# Designing a minibinder for a Croceimicrobium dTTP/UTP pyrophosphatase

The target is the dTTP/UTP pyrophosphatase from Croceimicrobium.

Target sequence: MALKWQESPILLGSQSPRRAQLLKDLGLNFRQCKADLDEVYPAELKAGAIAEFLAEAKADFLSAERQAHEILICSDTVVWNKGKSLEKAANREEALAMLAALSGGEHEVITGVCCIAPEGKTVFSDVCKVRFRAMDQAEMEYYVDTYKPYDKAGAYGIQEWIGLAAIEAIEGSFFTVMGLPSHRIVNYLKARP

Starting binder: DEKDLEVIAFVQVQQSPDPNSEYKERTITLKEILEAFLEGRRVIIEGENLKKFLRYQRKRYNR

Co-folded model of the target and the binder:
């Protein structure tokens, strides 16, 4: 037995296994596509505005892949620390510098979502606060060398060893940190005409 | 399924999905915490309780 919103015809604009698994866990059926798009945004944007802008840019780029009845869902995740976006590290030194910046402090993980449906476009974001204990240099090197977190904003994934070893607390939705604010997606789907 | 019923104490959960909703301290199962997240009720979870939830999530996602 399926709920009406679970029958929504979704095109997921991401190849992220975590995002795909989340939609599957919600009981949704979907197909996937991927944007090969440079992640460039206006320098004046901050925090959630960055995530929303990038999610919308992906959705606009992929709109040609959407069949007329489908709902295209794209998202983007930002790690916002002390007024700066910590993006994907280009190398080991950058990854270590990002972890050092996050160490012993609290930051925001913000996921922006853009949905394009037959009735129009909707953009929103969701925030989760994350707190790291202080990490020593050896711990940060171990994580970077072992897990190679170059595909992740802020050089970390909460689901990896570092979450168990070094994250003290979260406030918000765990799924926003995983890359898709599930409750917001469900509410959006339920509210559709 | 067996871990769904594991109870943890001293988790703060918003009483509704409203961002301004009051947090209330709960003794709550791991499944109920997951349900709160899915319902949009924010959770403050820390320390050993957070570790329990993270391990629960790793088992649920085949990693």
């Amino acid at each position: 037995m399926a709920l009406k919103w679970q029958e929504s015809p979704i095109l997921l604009g991401s190849q992220s296994p975590r995002r795909a698994q989340l939609l599957k866990d919600l009981g949704l059926n979907f197909r996937q596509c991927k944007a090969d798009l440079d992640e460039v945004y206006p320098a004046e944007l901050k925090a959630g505005a960055i995530a929303e802008f990038l999610a919308e840019a992906k959705a606009d780029f992929l709109s040609a892949e959407r069949q007329a009845h489908e709902i295209l869902i794209c998202s983007d995740t930002v790690v916002w620390n002390k007024g700066k976006s910590l993006e994907k590290a280009a190398n080991r030194e950058e990854a270590l510098a990002m972890l050092a910046a996050l160490s012993g402090g609290e930051h925001e993980v913000i996921t922006g979502v853009c949905c394009i449906a037959p009735e129009g476009k909707t953009v929103f974001s969701d925030v989760c606060k994350v707190r790291f204990r202080a990490m020593d240099q050896a711990e940060m090197e171990y994580y970077v060398d072992t897990y190679k977190p170059y595909d992740k904003a802020g050089a970390y994934g909460i689901q990896e060893w570092i979450g168990l070893a070094a994250i003290e607390a979260i406030e918000g939705s765990f799924f926003t940190v995983m890359g898709l604010p599930s409750h917001r997606i469900v509410n959006y789907l339920k509210a559709r005409p | 399924d067996e871990k769904d019923l594991e109870v943890i104490a001293f988790v703060q959960v918003q009483q509704s999905p409203d961002p301004n909703s009051e947090y209330k301290e709960r003794t709550i199962t791991l499944k109920e915490i997951l349900e709160a997240f899915l319902e949009g009720r924010r959770v403050i979870i820390e320390g050993e309780n957070l570790k329990k939830f993270l391990r629960y999530q790793r088992k649920r996602y085949n990693r």

None of these binders has been made or tested, so every structure and binding effect below is a prediction.

## Candidate 1: F37->L

With F37->L, predicted affinity falls sharply. In the starting binder, F37 sits in the first helix and rests against target residues G172, S173, F174 and F175. Leucine keeps G172 and S173 but loses both phenylalanines, touching target H183 instead.

The neighbors rearrange too. Binder L38 moves from target F175 to H183 while binder L30 picks up F175, and binder R42 trades its links to target D126 and V127 for a salt bridge with E171. Leucine is still hydrophobic, but its shorter, branched shape seems to seat the helix differently. The starting binder remains the parent sequence.

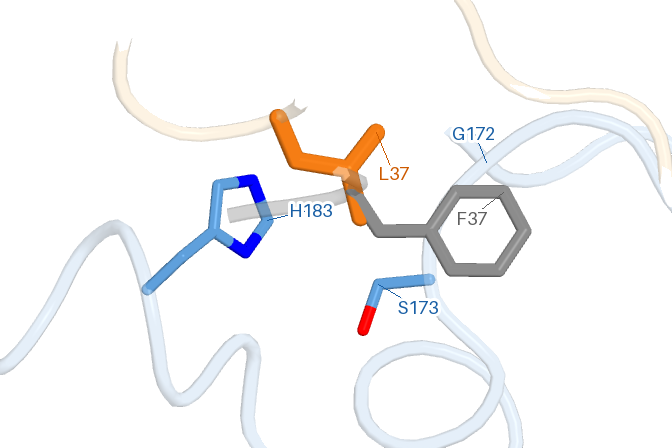
F37->L near target G172, S173 and H183, with the old binder laid onto the new pose, the old side chain in gray, the new one in orange and target residues in blue. Only one of the repeated predictions is pictured each time, with dashes for its possible hydrogen bonds; the text goes by what most predictions agree on, which may be fewer bonds.

## Candidate 2: L50->M

L50->M ranks lower than the parent sequence. L50, in the binder's second helix, lies against target I167, A169 and I170. Methionine keeps the last two but exchanges I167 for E168, and binder K51 loses touch with target L164. Giving up a nonpolar neighbor for a charged one may be a poor trade for this greasy side chain, and leucine stays.

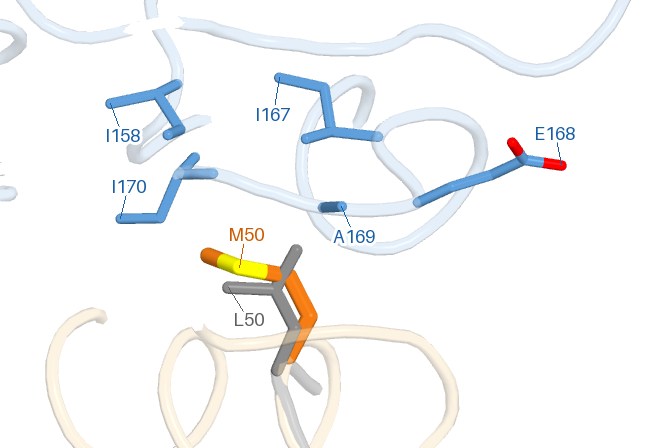
L50->M with target I158, I167, E168, A169 and I170.

## Candidate 3: G40->S/I44->W/F53->W

The modelled interaction gets much weaker with G40->S/I44->W/F53->W. Binder G40, in a loop, only grazes target H183, whereas serine hydrogen-bonds to target N187. On the binder's third strand, W44 leans on target E171 as isoleucine did. In the second helix, W53 keeps target F174 and adds F175, while binder L38 loses F175.

The contacts are mostly gains, so they don't explain the drop. Two bulky tryptophans and the loss of a flexible glycine could strain the binder, but their effects can't be separated. None of the changes is kept.

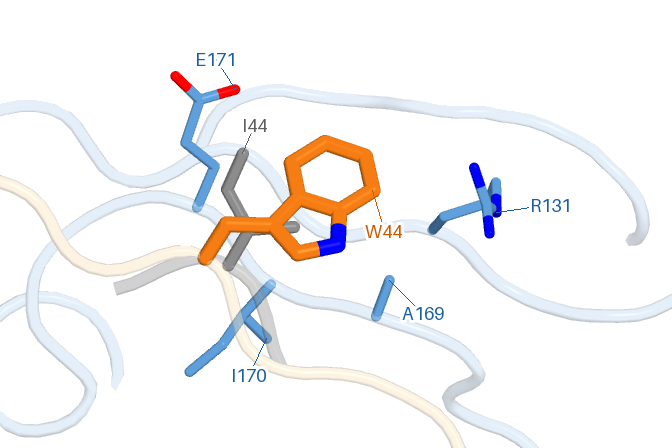
I44->W beside target R131, A169, I170 and E171.

## Candidate 4: F37->S

Predicted affinity falls with F37->S, though less than it did with leucine. Of the target stretch from G172 to F175 that phenylalanine covers, the small, polar serine touches only F175. Binder K51 also loses target L164, and gains elsewhere, such as binder Y61 reaching target L22, don't compensate.

Size alone can't explain why serine fares better than leucine. Serine may simply leave a gap where leucine shifts the surrounding contacts away from target F175. The parent sequence is unchanged.

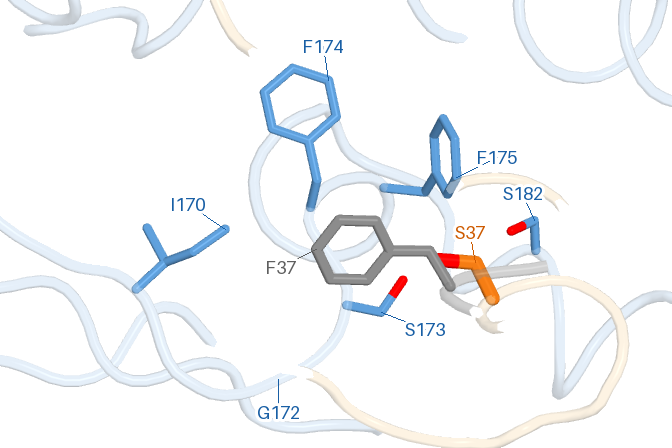
F37->S with target I170, G172 to F175, and S182.

## Candidate 5: L54->K/Q57->E

L54->K/Q57->E ranks far lower, and no reliable bound arrangement emerges. In the parent sequence, L54 points from the second helix into a patch formed by target I158, G163, L164 and F174, and binder Q57 also lies against F174. Both changes bring charge to this nonpolar surface, where shedding water would be costly. That is a likely cause, though neither change is tried alone. Both are dropped.

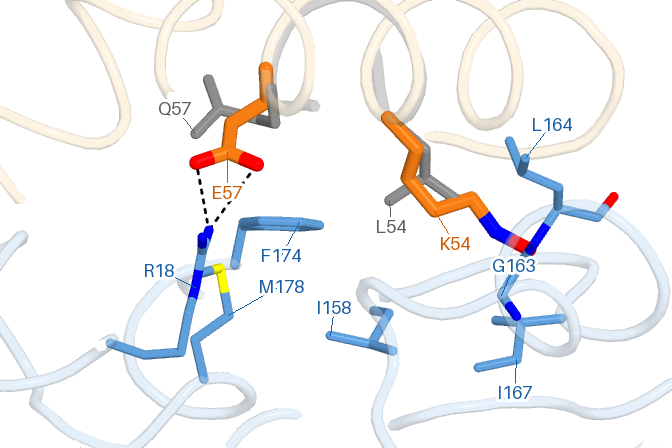
L54->K/Q57->E near target I158, G163, L164 and F174.

## Candidate 6: F37->Y/L54->F/R58->Y

With F37->Y/L54->F/R58->Y, the design ranks much lower and has no trustworthy placement on the target. Position 37 gains a hydroxyl beside target G172 to F175, position 54 gains a ring in the patch around target I158, and another ring replaces the flexible arginine lying against target L164. Crowding is plausible, but there are no dependable new contacts to check. The parent sequence stands.

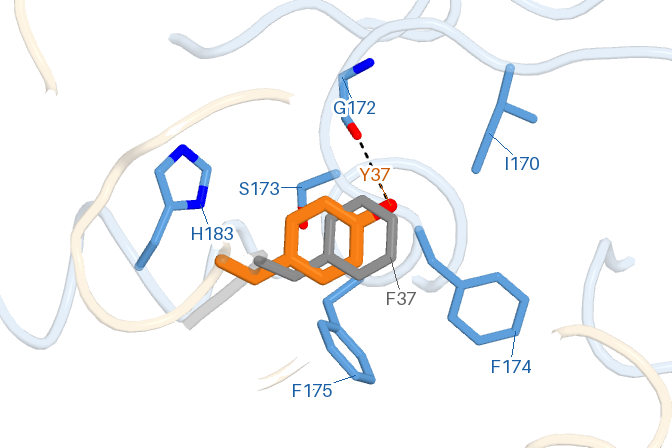
F37->Y with target I170, G172 to F175, and H183.

## Candidate 7: F37->M/I45->L

Predicted affinity rises with F37->M/I45->L. Methionine gives up target G172 but holds S173, F174 and F175. Long and unbranched, it can apparently reach both rings in a way that leucine and serine do not. On the binder's third strand, L45 preserves isoleucine's side-chain contact and backbone hydrogen bond with target I170.

Binder R42 gains a hydrogen bond to the backbone of target E171, and binder L50 adds target E168. The salt bridges from binder R42 to target D126 and from binder E46 to target R131 disappear, so neither seems essential. Credit belongs to the pair of changes, and this becomes the parent sequence.

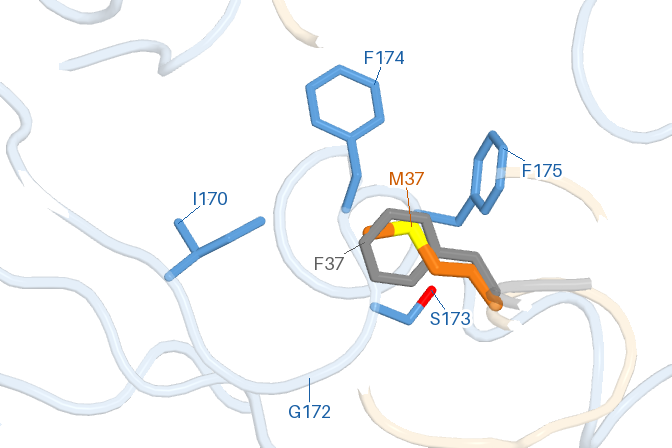
F37->M against target I170 and G172 to F175.

## Candidate 8: I33->V

I33->V makes the modelled interaction stronger. This position in the binder's first helix has no consistent contact with the target before or after, so the contacts offer no explanation. Trimming a methyl group may let the helix settle better against the rest of the binder. V33 is carried forward.

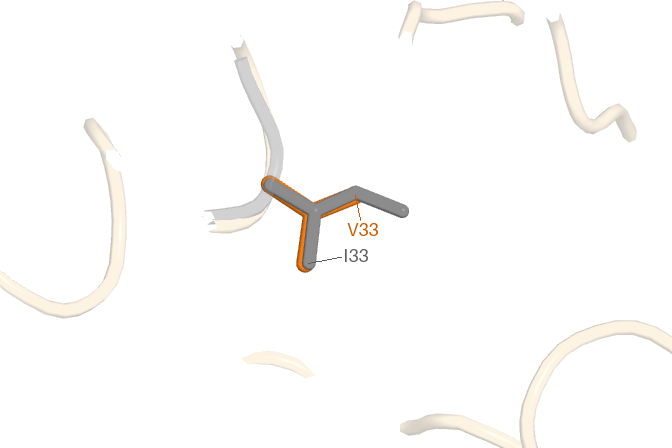
I33->V, with no target residue close enough to draw.

## Candidate 9: L45->Y/Y61->W

Predicted affinity drops steeply with L45->Y/Y61->W. Y45 maintains the strand's contacts with target I170. At the end of the binder's second helix, Y61 touches target Q21, L22, F174 and M178 and hydrogen-bonds to D25. Tryptophan reaches target R18 and Q159, but loses F174 and the bond to D25, which suits a tyrosine hydroxyl.

Binder M37 also slips off target F174 and F175 toward H183, recalling the leucine at that position. Either larger ring could be displacing the binder, and neither is kept.

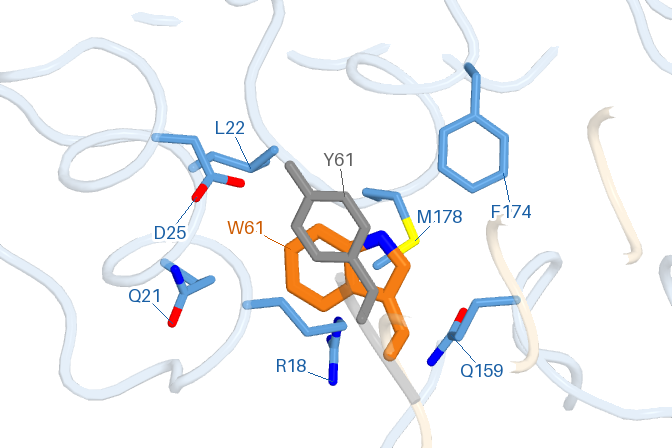
Y61->W among target R18, Q21, L22, D25, Q159, F174 and M178.

## Candidate 10: M37->Y/E39->D/L45->G

M37->Y/E39->D/L45->G ranks far below the parent sequence, with no convincing bound structure. Tyrosine replaces the methionine lying on target F174 and F175, and aspartate shortens a first-helix side chain that only brushes target H183. Glycine removes the side chain facing target I170 and may loosen the binder strand that pairs with it.

Both candidates carrying Y37 lose their placement, but each has other changes that could be responsible. The parent sequence stays.

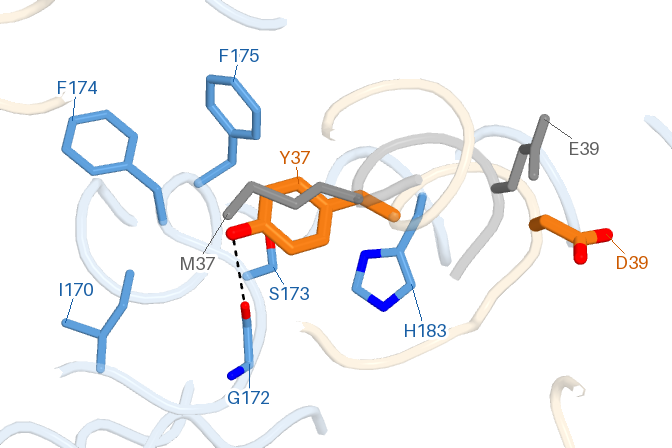
M37->Y/E39->D near target I170, G172 to F175, and H183.

## Candidate 11: V13->P/L34->I/R58->N

The modelled interaction gets stronger with V13->P/L34->I/R58->N. Position 13 is in a binder loop that proline may stiffen, and neither residue there engages the target. In the first helix, I34 keeps leucine's contact with target F175.

The visible difference is in the second helix. R58 by now only skims target L164, whereas the shorter asparagine nestles against target Q159 and hydrogen-bonds to its backbone. That is an appealing explanation, although the change is never isolated. All three join the parent sequence.

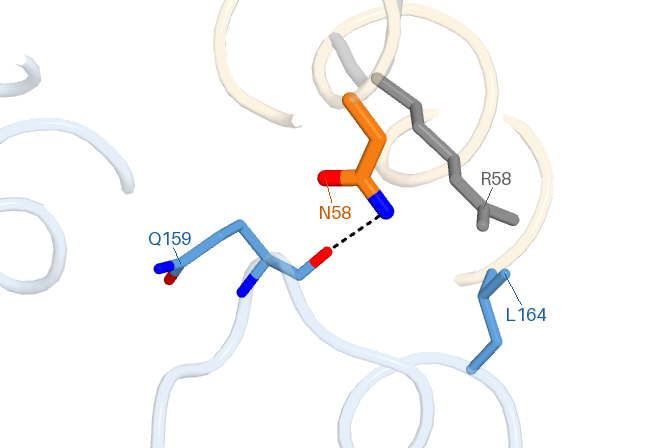
R58->N with target Q159 and L164.

## Candidate 12: R42->K/E46->D/Q57->K

R42->K/E46->D/Q57->K lowers predicted affinity substantially. From a binder loop, R42 hydrogen-bonds to the backbone of target V127 and E171 and touches G172. Lysine keeps the charge and the G172 contact but loses those bonds, probably because it lacks arginine's broad, forked set of donors.

Binder D46 still touches target A169, and binder K57 adds target F175 to F174. The lost bonds are the clearest suspect, though a charge beside the target's rings could also hurt. These changes are left behind.

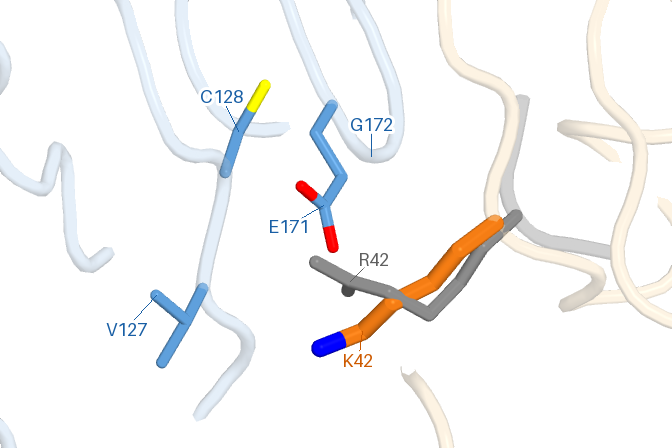
R42->K with target V127, C128, E171 and G172.

## Candidate 13: Q12->A/P17->Y

Q12->A/P17->Y ranks about level with the parent sequence. Both binder residues are in loops and have no lasting contact with the target. A12 stays clear, while Y17 lies against target R184 and hydrogen-bonds to it. Tyrosine is a natural partner for arginine, but the new contact brings no net gain, and the pair is not adopted.

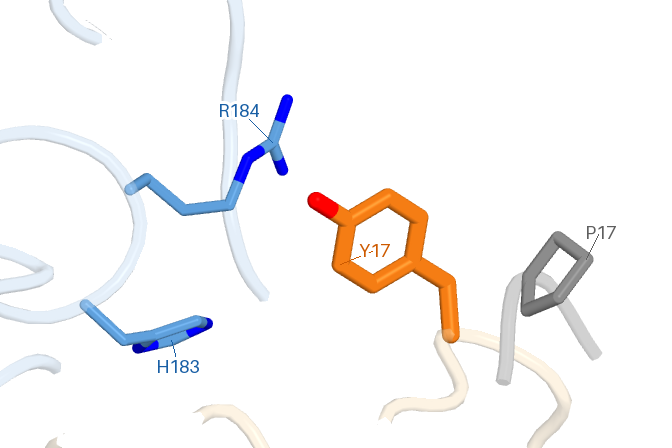
P17->Y near target H183 and R184.

## Candidate 14: Q15->P/P17->Y/R60->K

Predicted affinity holds steady with Q15->P/P17->Y/R60->K. Proline removes a faint contact between the binder's loop and target N187, and Y17 again meets target R184. In the second helix, K60 preserves arginine's salt bridge with target D25, suggesting that either positive side chain can serve here. Binder N62 loses its hydrogen bond to the backbone of target Q159. Small gains and losses may cancel, and the parent sequence is retained.

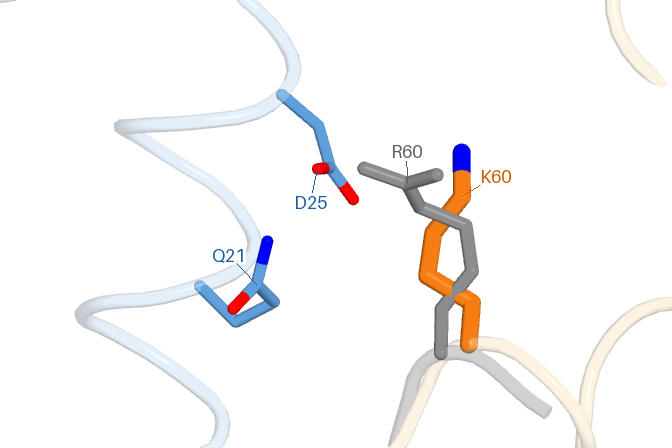
R60->K beside target Q21 and D25.

## Candidate 15: P17->Y

On its own, P17->Y leaves the modelled interaction essentially unchanged. Where proline makes no regular contact, tyrosine rests on target R184 and hydrogen-bonds to N187. These contacts at the rim may be too exposed to water to matter, or may only offset the loss of proline's rigidity. P17 stays.

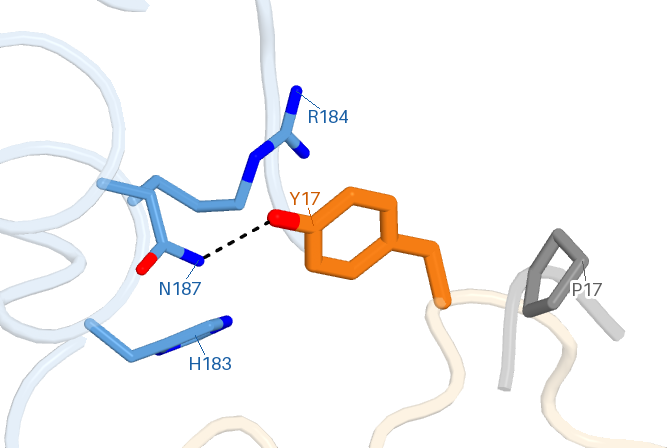
P17->Y with target H183, R184 and N187.

## Candidate 16: M37->T/G40->Y

M37->T/G40->Y ranks much lower. The short threonine keeps target S173 and F175 but no longer reaches F174. In the binder's loop, Y40 goes from glycine's glancing contact with target H183 to lying against H183 and R184, with a hydrogen bond to the latter.

Binder L38 loses target F175 and binder R42 loses target G172, although the salt bridge from binder E46 to target R131 returns. Contacts at the rim seem not to repay losses at the center, but either change could be the cause. Neither is kept.

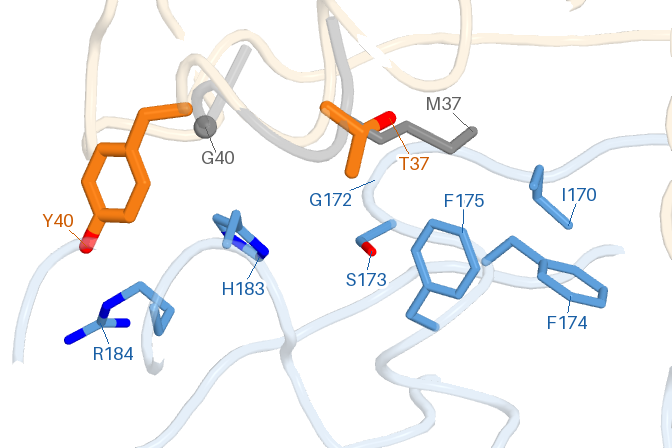
M37->T/G40->Y with target G172 to F175, H183 and R184.

## What this target wants from a binder

The best design is candidate 11, which carries V13->P/I33->V/L34->I/F37->M/I45->L/R58->N. It ranks far above the starting binder, and its interface is predicted with confidence.

Final binder: DEKDLEVIAFVQPQQSPDPNSEYKERTITLKEVIEAMLEGRRVILEGENLKKFLRYQNKRYNR

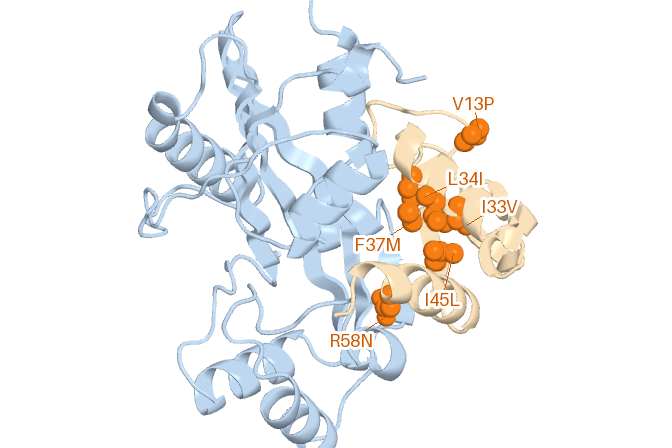
The whole final complex, with the target in pale blue, the binder in pale orange and the side chains that differ from the start as orange spheres.

The predictions favor a hydrophobic center around target F174 and F175. Binder I34, M37 and L38 cover F175, while M37, F53, L54, Q57 and Y61 meet F174. Position 37 does best with a nonpolar side chain that reaches both rings, as methionine and phenylalanine do. Leucine is preferred to methionine at binder position 50, and every candidate that replaces L54, beside target I158 and L164, ranks far lower.

Next to this center, the backbone of binder V43, L45 and G47 pairs with target G172, I170 and E168, and the favored designs have a medium-sized aliphatic residue at position 45. Around the edges, they use arginine at 42 and asparagine at 58 to bond to the target's backbone, with tyrosine at 61 and a positive charge at 60 facing target D25.

The predictions argue against leucine or small polar residues at binder position 37. More tentatively, since these changes come in groups, they disfavor charges at 54 and 57, bulkier rings within the interface, and replacing R42 or G40. Extra contacts with target R184 and N187 bring no predicted benefit, whereas a small change away from the target, as at binder position 33, can help.